User: The target is an HTH iclR-type domain-containing protein from Streptosporangiaceae, and the binder is an antibody Fv. How does the starting design sit on it?

Target: MSQMSHETFDLSPDQAAVFQAVSQLESSADGPGHLPQIAREAGVGPERARQVLDELTRELGLVIAMDDPRNPDEGPFYRVQSLR

Starting design: VH: QVQLVQSGGEVKKPGASVKVSCKASGYSFTKSGISWVRQAPGQGLEWMGWIFPLSGKTNYEQKFQGRVTMTTDTSTGTAYMELRSLTSDDTAVYYCARMNFKLQRGGLQGIMDVWGQGTTVTVSS VL: DIQLTQSPDSLAVSLGERATINCKSSQSHSGNIWGDNNVAWYQQKPGQPPKLLIYWNSKRFSGVPDRFSGSGSGTDFTLTISSLQAEDVAVYYCQQDLINPFTFGGGTKVDIK

The two are predicted to dock like this:
């Protein structure tokens, strides 16, 4: 598992908003969100949300993208990376 | 050295508007947010809202929605807060503060780690 | 919305003695996979802007003396000054947020007895 349990991250306001949106949607009855739902929940434009999701997944490792086999044309679902 | 320097105090009549500036230096202006907090004489701190300079995204406290506009000029590293339709209840010291979000196991928290010196706005007839 | 209630409104403590300030949140944010409510503490001296002391309930900000400590979880949080110094005379505010909205407590004035 990840060794991120003692690591501290400084997030920009947009990174914090998108991270929180991913977490909230993941915990919702409808399950993890795609980009449009995350952008709406975070109050951030879709293009900016995409950039921030790339930062959170690729640079920081705080979010993971998962294939959605039921809706392959909608792109991935996003979930918060597990911290131990 | 990280610094937030605010514009000078102002005296306004009821119904007027005020625009306070907050000049940032010593850090990457677009990497952090700016919060605005006010304090009426003898009272506690009241959060008004924040703006993120990179995206232009704002988040206003409900009480100020419709009366406040927060903007930035990234070329000068300056934030602005405009409050319209002033009443005597708006007499206060207005602060800007740099806002960062910290995440670790145990939670996500926004903090205001650097503050401007404050701008006194007096609203009187 | 979340309300933060500080107690007491004011207190007087002898130099070198312990000062204890409480902050109570109207709501708990339990169930978030990233944990509970987090509180920050700010110090404000007369005529000065506030200064950050503590965040994440118990972490001291850079340059803050170790006589300042924070504790608590859930809805109940405490700021402690273990040995009050003259320069600690100020108003202390707790603050809580998860993005929307930031909420400050009403403040606690600390004076020397």
């Amino acid at each position: 598992m990840s060794q991120m349990s003692h690591e501290t991250f400084d997030l920009s306001p947009d990174q914090a908003a998108v991270f929180q949106a991913v977490s909230q949607l993941e915990s919702s009855a409808d399950g993890p969100g795609h980009l449009p739902q995350i952008a709406r929940e975070a109050g951030v434009g879709p293009e900016r949300a995409r950039q921030v999701l790339d930062e959170l997944t690729r640079e920081l490792g705080l979010v993971i993208a998962m294939d959605d086999p039921r809706n392959p044309d909608e792109g991935p679902f996003y979930r918060v990376q597990s911290l131990r | 050295q990280v610094q937030l320097v605010q514009s000078g105090g102002e005296v306004k009549k009821p119904g007027a508007s005020v625009k306070v500036s907050c000049k940032a230096s010593g850090y990457s202006f677009t990497k952090s947010g700016i919060s605005w907090v006010r304090q009426a004489p003898g009272q506690g701190l009241e959060w008004m809202g924040w703006i993120f300079p990179l995206s232009g995204k704002t988040n206003y406290e409900q009480k100020f929605q419709g009366r406040v506009t927060m903007t930035t000029d990234t070329s000068t590293g300056t934030a602005y807060m405009e409050l319209r339709s002033l009443t005597s209840d708006d007499t206060a010291v207005y602060y800007c503060a740099r806002m960062n979000f910290k995440l670790q196991r145990g939670g996500l928290q926004g903090i205001m780690d650097v503050w401007g010196q404050g701008t006194t706005v007096t609203v009187s007839s | 919305d979340i309300q933060l209630t500080q107690s007491p409104d004011s207190l007087a403590v002898s130099l070198g003695e312990r000062a204890t300030i409480n902050c109570k949140s109207s709501q708990s944010h339990s169930g978030n996979i990233w944990g509970d409510n987090n509180v920050a503490w700010y110090q404000q001296k007369p005529g000065q802007p506030p200064k950050l002391l503590i965040y994440w309930n118990s972490k001291r900000f850079s340059g803050v003396p170790d006589r300042f400590s924070g504790s608590g979880s859930g809805t109940d949080f405490t700021l402690t000054i273990s040995s009050l110094q003259a320069e600690d005379v100020a108003v202390y505010y707790c603050q809580q947020d998860l993005i929307n909205p930031f909420t400050f407590g009403g403040g606690t004035k600390v004076d020397i007895k």

Model: Every effect here comes from comparing computed complexes, so neither structures nor outcomes are measured. Numbering is sequential along each chain, and binder residues carry VH or VL, while unprefixed ones are the target's.

In CDR-H3, VH Phe101 and VH Leu103 form backbone hydrogen bonds with Leu11 and Phe9 on a target strand. VH Leu103 also nestles against Leu11, Phe19 and Leu62, while VH Lys102 makes a salt bridge with Asp10. CDR-H2 covers Pro13 and Asp14, and VL Trp34 in CDR-L1 rests against Phe19, Val80 and Leu83. Each mutant is compared with the parent sequence, meaning the best design so far.

User: Does VH Leu103Arg improve affinity?

Model: No, predicted affinity is far poorer. The mutant cannot be placed reliably, so its contacts are unknown. The hydrophobic patch that holds the leucine probably has no good place for a long, charged side chain.

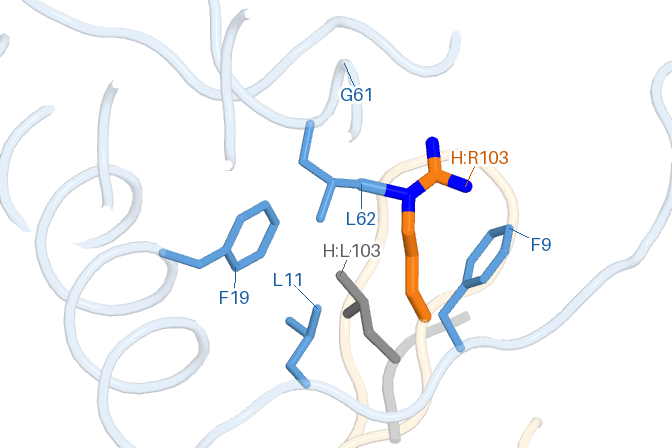
VH Leu103Arg near Phe9, Leu11, Phe19 and Leu62, with the old side chain gray, the new one orange and target residues blue. In every panel, a dashed line is a polar contact in that particular model; the description keeps to bonds found in a majority of the models.

User: Does VH Ser55Lys bind more or less avidly than the parent sequence?

Model: Less avidly, by prediction. This CDR-H2 serine hydrogen-bonds to Asp14, whereas lysine ends up near Arg48. The lost bond and the like charges plausibly outweigh a new salt bridge between VH Lys57 and Asp14.

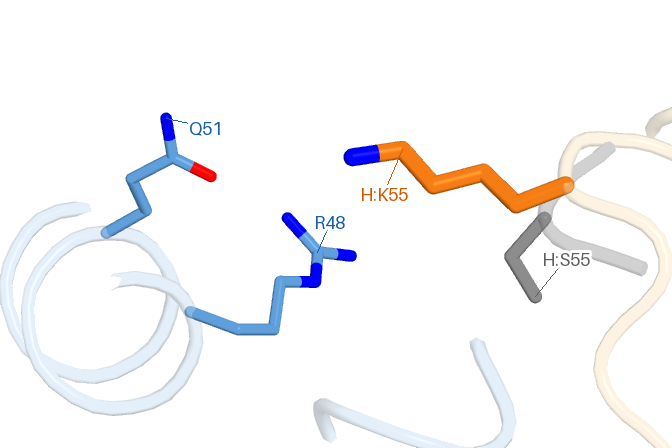
VH Ser55Lys near Arg48 and Gln51, with the old binder laid onto the new pose.

User: Is VH Gln104Arg expected to keep, gain or lose binding?

Model: It is likely to gain binding, and it becomes the parent sequence. The CDR-H3 glutamine hydrogen-bonds to Thr8, while arginine only brushes Glu7 and Thr8. Elsewhere, VH Leu103 gains packing against Phe9, and VL Trp34 loses Phe19. A positive charge near Glu7 may help, though no salt bridge appears.

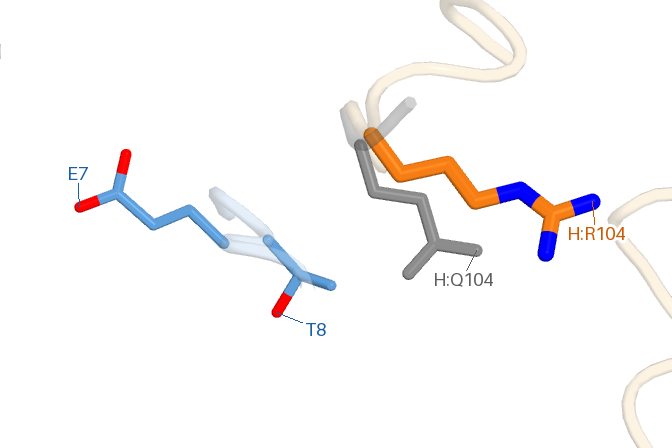
VH Gln104Arg beside Glu7 and Thr8.

User: Does VH Gly106Leu + VL Trp34Tyr give better affinity?

Model: No, computed affinity is poorer. The CDR-H3 glycine has no stable contact, but leucine reaches Val80 and Leu83. Tyrosine meets Leu83, where tryptophan only grazes Val80. VH Arg105 shifts from Arg84 to Ser5, which may be costly, but this pair cannot show which replacement is responsible.

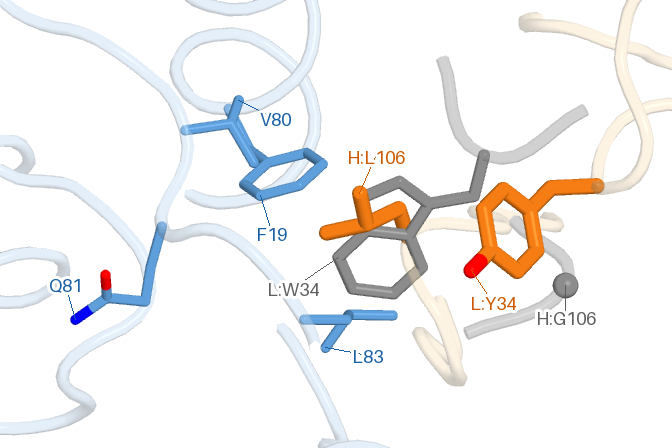
VH Gly106Leu + VL Trp34Tyr with Phe19, Val80, Gln81 and Leu83.

User: Is VH Gly106Leu + VL Ile33Glu a more or less avid binder?

Model: Less avid, as modelled. Leucine again meets Val80 and Leu83, and VH Arg105 again leaves Arg84. In CDR-L1, glutamate gives up the isoleucine's packing against Ser23 and Val80. Either loss could matter.

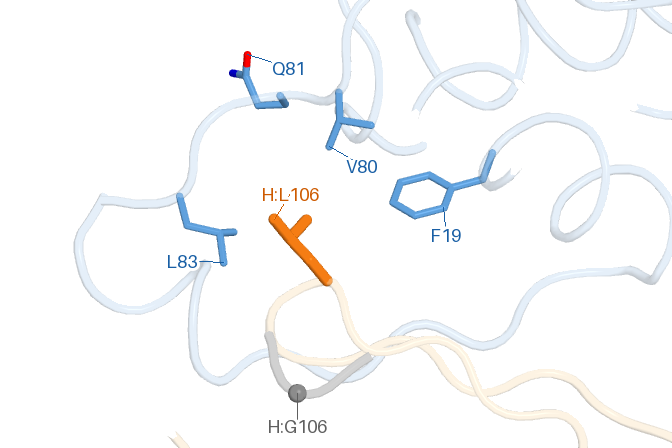
VH Gly106Leu near Phe19, Val80 and Leu83, with the old binder laid onto the new pose.

User: Should VH Lys31Ser + VH Arg105Leu keep, gain or lose binding?

Model: It is predicted to lose binding. In CDR-H1, lysine skims Ser12 and Pro13, and serine skims only Ser12. In CDR-H3, leucine contacts Ser5 instead of the arginine's partner, Arg84, and VL Ile99 also loses Gln20. The CDR-H3 replacement looks more disruptive, though the pair does not separate them.

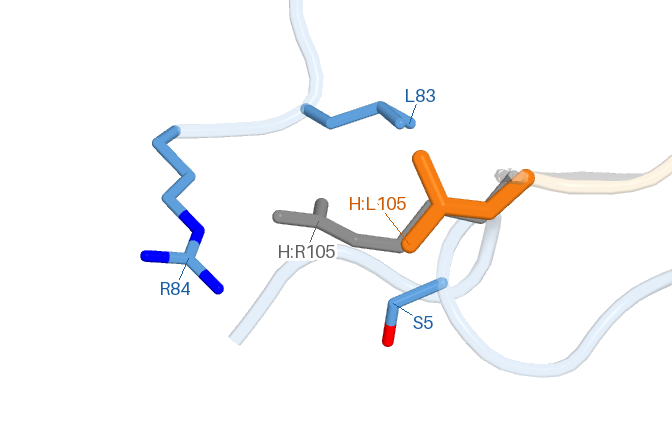
VH Arg105Leu with Ser5, Leu83 and Arg84.

User: Does VH Gly106Leu + VL Phe61His raise affinity?

Model: No, predicted affinity falls sharply. Leucine reaches Val80, but VH Leu103 loses its packing against Phe9 and VH Arg105 loses Arg84. Neither residue at VL 61, in CDR-L2, holds on to the target, so contacts do not explain the size of the drop.

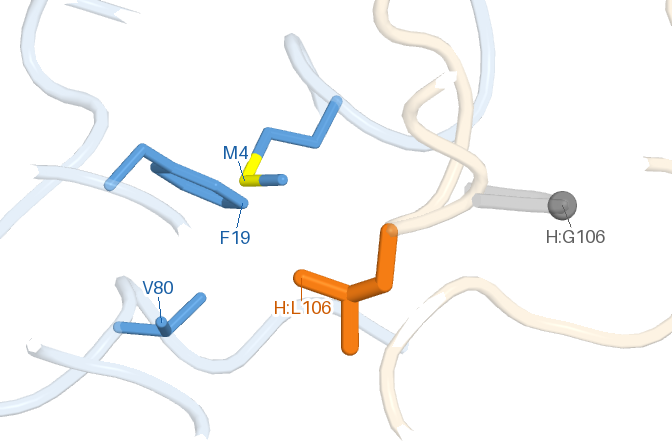
VH Gly106Leu near Met4, Phe19 and Val80, with the old binder laid onto the new pose.

User: Does VH Gly106Leu alone bind more or less avidly?

Model: Less avidly, in the prediction. Here leucine, like glycine, finds no lasting partner, yet VH Arg105 still loses Arg84. Glycine allows backbone angles that other residues disfavor, so the loop may need that freedom.

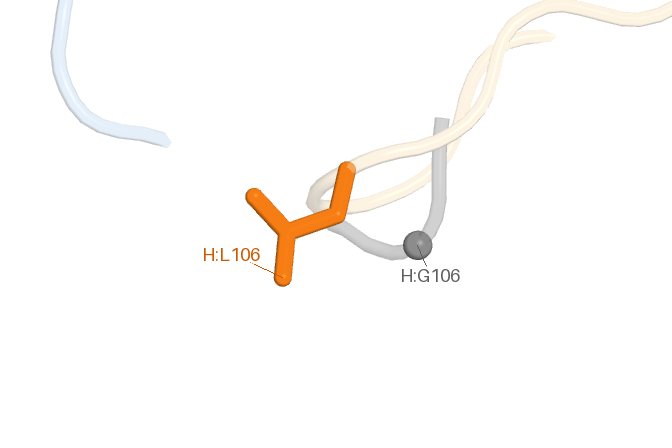
VH Gly106Leu, with no target residue close enough to draw.

User: Is VH Arg105Leu alone likely to keep, gain or lose binding?

Model: A loss is expected. Arginine lies against Arg84, whereas leucine makes no consistent contact. VL Trp34 regains Phe19, but VL Ile99 loses Gln20. Two arginines can stack despite their charges, and leucine may lack the reach and flat end for that.

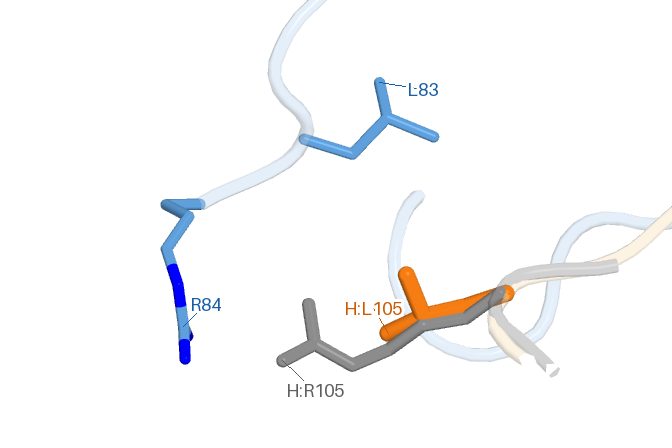
VH Arg105Leu beside Leu83 and Arg84.

User: Does VH Arg105Leu + VH Gly110Ile improve on the parent sequence's affinity?

Model: No, computed affinity is far poorer, and no dependable pose emerges. The pair removes the arginine that meets Arg84 and a glycine with no stable target contact. Since VH Arg105Leu alone costs less, the branched isoleucine probably adds harm, perhaps by distorting CDR-H3.

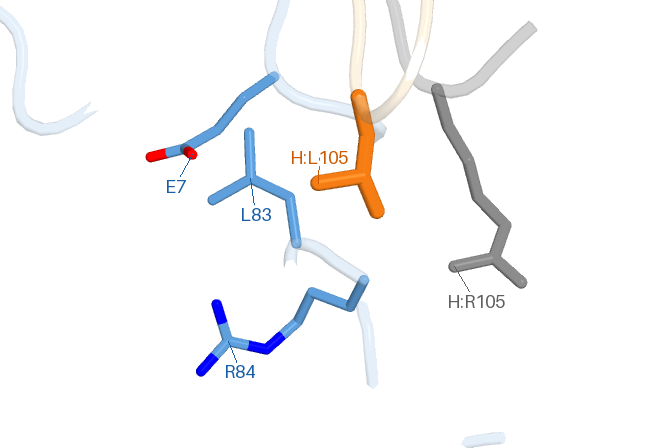
VH Arg105Leu near Glu7, Leu83 and Arg84, with the mutant laid onto the earlier design's pose.

User: Does VL Ser30Leu bind more or less avidly?

Model: About equally avidly, as modelled, so it is not kept. Neither side chain at this CDR-L1 position engages the target, which probably leaves the added hydrophobic surface idle. VH Ser55 picks up Val44 without evident benefit.

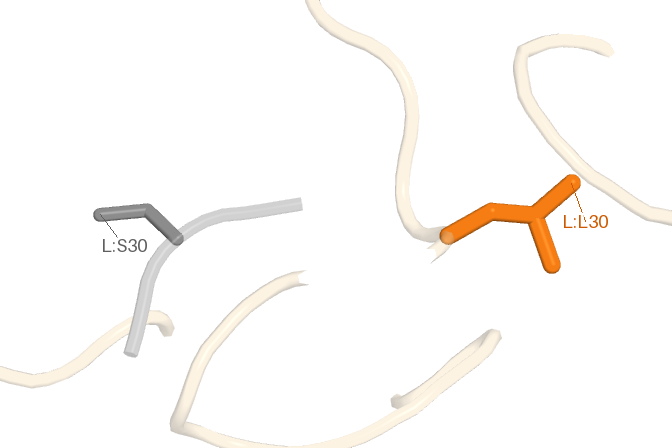
VL Ser30Leu, with the old binder laid onto the new pose and no target residue near enough to draw.

User: Should VH Leu103Phe keep, gain or lose binding?

Model: It is predicted to lose a great deal. Leucine fits among Phe9, Leu11, Phe19 and Leu62, while the mutant has no trustworthy placement. With both arginine and phenylalanine faring badly, the site seems to select for size and shape as well as hydrophobicity.

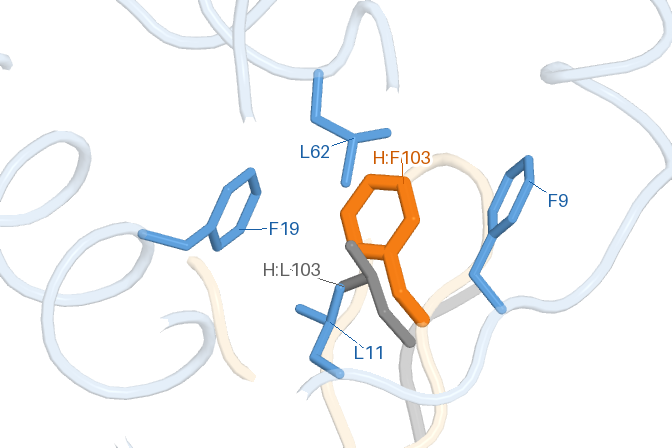
VH Leu103Phe with Phe9, Leu11, Phe19 and Leu62.

User: Does VL Gly31Ser give better affinity?

Model: No, predicted affinity is about equal, and the parent sequence stays. This CDR-L1 glycine only grazes Gln20 and Gln24, and serine makes no persistent contact, so little seems to be at stake.

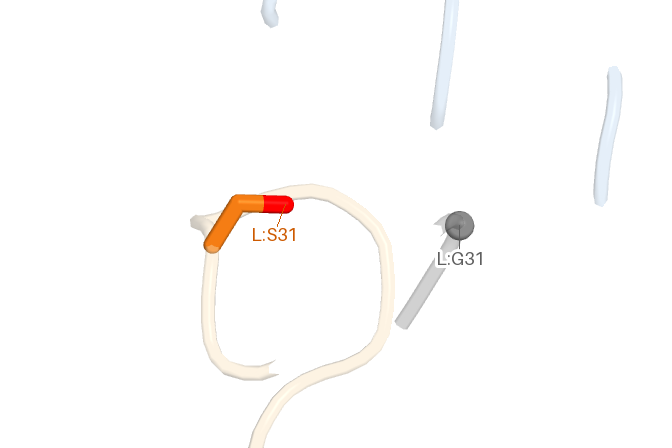
VL Gly31Ser, with the old binder laid onto the new pose and no target residue near enough to draw.

User: Does VH Gln109Val + VL Trp34Tyr bind more or less avidly?

Model: More avidly, by prediction, and both replacements enter the parent sequence. Where tryptophan just brushes Val80, tyrosine sits against Phe19, Val80 and Leu83 and hydrogen-bonds to the backbone of Gln81 and Leu83. A smaller ring with a hydroxyl plausibly suits a hydrophobic patch edged by free backbone groups, even though CDR-H3 loses some packing against Phe9 and Asp10. Neither residue at VH 109 has a stable contact, but valine could shape that loop, so the credit belongs to the pair.

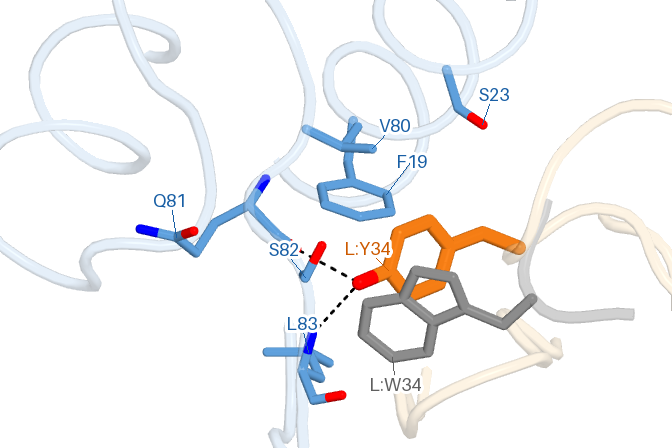
VL Trp34Tyr with Phe19, Val80, Gln81 and Leu83.

User: Does VH Arg105Leu + VH Gly106Leu raise affinity?

Model: No, modelled affinity is poorer. VH 105 trades Leu83 and Arg84 for Ser5. Unlike glycine, VH Leu106 reaches Val80 and Leu83, but VL Tyr34 loses Phe19 and Val80, and VH Leu103 loses Leu83. The new contacts appear to come at the expense of existing ones.

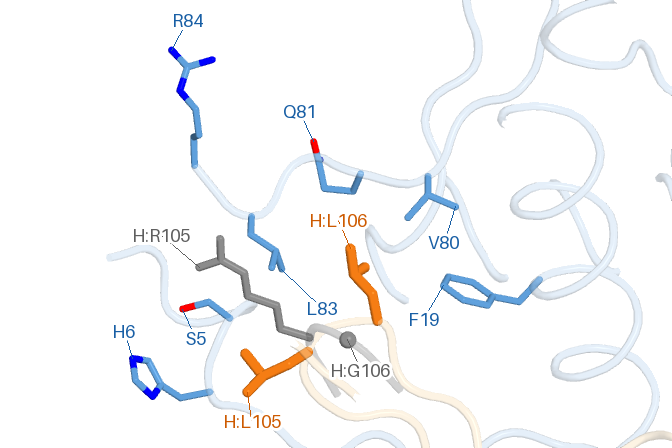
VH Arg105Leu + VH Gly106Leu with Ser5, Phe19, Val80, Leu83 and Arg84.

User: On this parent sequence, does VH Gly106Leu alone bind more or less avidly?

Model: Far less avidly, as computed. Neither glycine nor leucine holds a target contact, and none is lost elsewhere, so contacts do not explain it. A need for glycine in the loop would fit every mutant carrying this replacement.

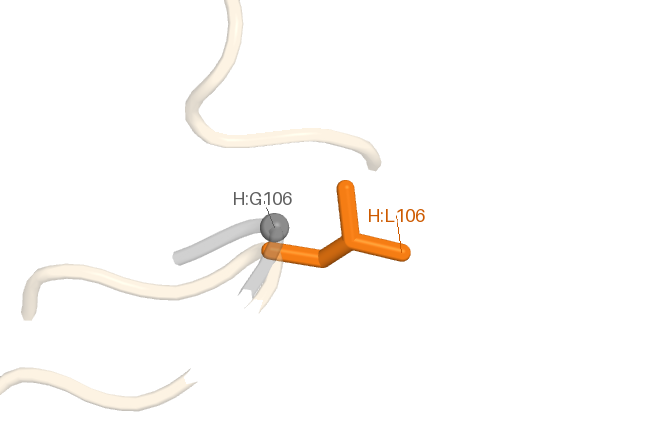
VH Gly106Leu, with no target residue within drawing range.

User: Is VH Gly33Ala expected to keep, gain or lose binding?

Model: It is likely to keep it, and is not carried forward. In CDR-H1, alanine's methyl turns a glancing touch on Pro13 into packing, apparently too small an addition to matter.

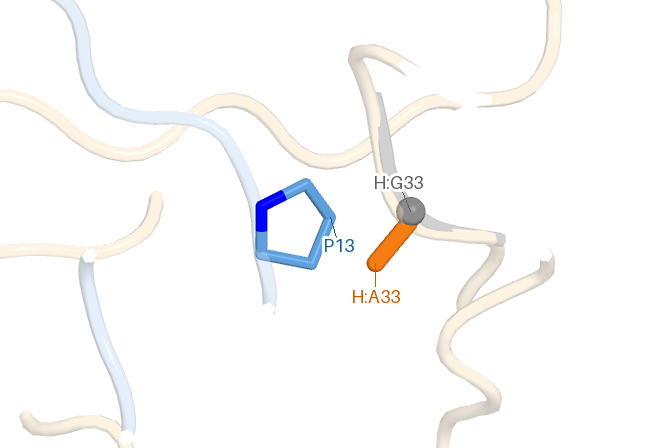
VH Gly33Ala beside Pro13.

User: Does VL Ile33Glu alone give better affinity?

Model: No, predicted affinity is about equal, so isoleucine stays. It only skims Ser82, whereas glutamate rests against Ser82 and hydrogen-bonds to it and to the Leu83 backbone. The cost of stripping water from a charged group may cancel those gains.

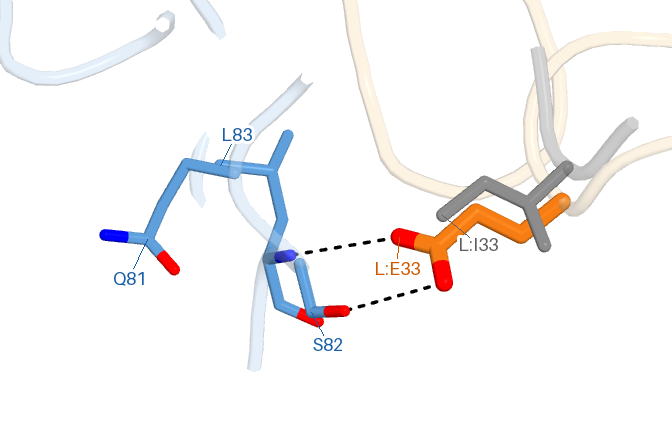
VL Ile33Glu with Gln81, Ser82 and Leu83.

User: Which design is best overall?

Model: The one carrying VH Gln104Arg + VH Gln109Val + VL Trp34Tyr. It is predicted to bind far better than the starting design, and its interface is modelled with confidence.

Final design: VH: QVQLVQSGGEVKKPGASVKVSCKASGYSFTKSGISWVRQAPGQGLEWMGWIFPLSGKTNYEQKFQGRVTMTTDTSTGTAYMELRSLTSDDTAVYYCARMNFKLRRGGLVGIMDVWGQGTTVTVSS VL: DIQLTQSPDSLAVSLGERATINCKSSQSHSGNIYGDNNVAWYQQKPGQPPKLLIYWNSKRFSGVPDRFSGSGSGTDFTLTISSLQAEDVAVYYCQQDLINPFTFGGGTKVDIK

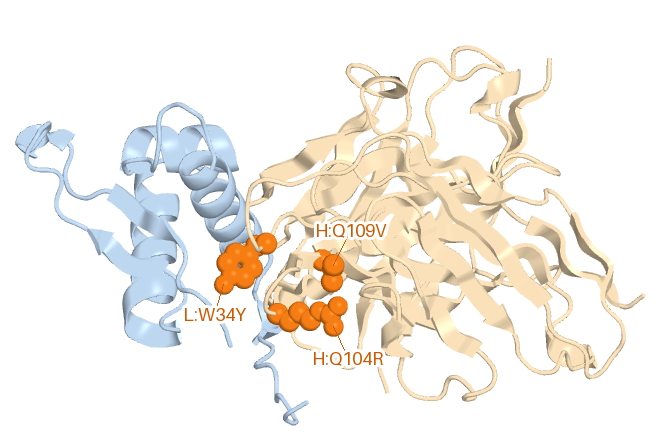
The whole final complex, with the target pale blue, the binder pale orange and side chains that differ from the start as orange spheres.

User: What does this target want from a binder?

Model: The predictions favor a CDR-H3 that pairs its backbone with the strand from Phe9 to Leu11. It places an aromatic ring at VH 101 over Leu11, Pro13 and Ala16, a positive charge at VH 102 by Asp10, and leucine at VH 103 against Phe19 and Leu62, though only the last of these three is varied here. Arginine is favored at VH 104 and VH 105, and a small hydrogen-bonding residue at VH 55 facing Asp14. Tyrosine at VL 34, favored together with valine at VH 109, covers Phe19, Val80 and Leu83 while bonding to the nearby backbone.

The predictions argue against arginine or phenylalanine at VH 103, lysine at VH 55, leucine at VH 105 or VH 106, and probably isoleucine at VH 110. Extra contacts at VH 33 or VL 33 bring no clear predicted gain, so preserving the fit of CDR-H3, including its glycines, appears to matter more than adding contacts around it.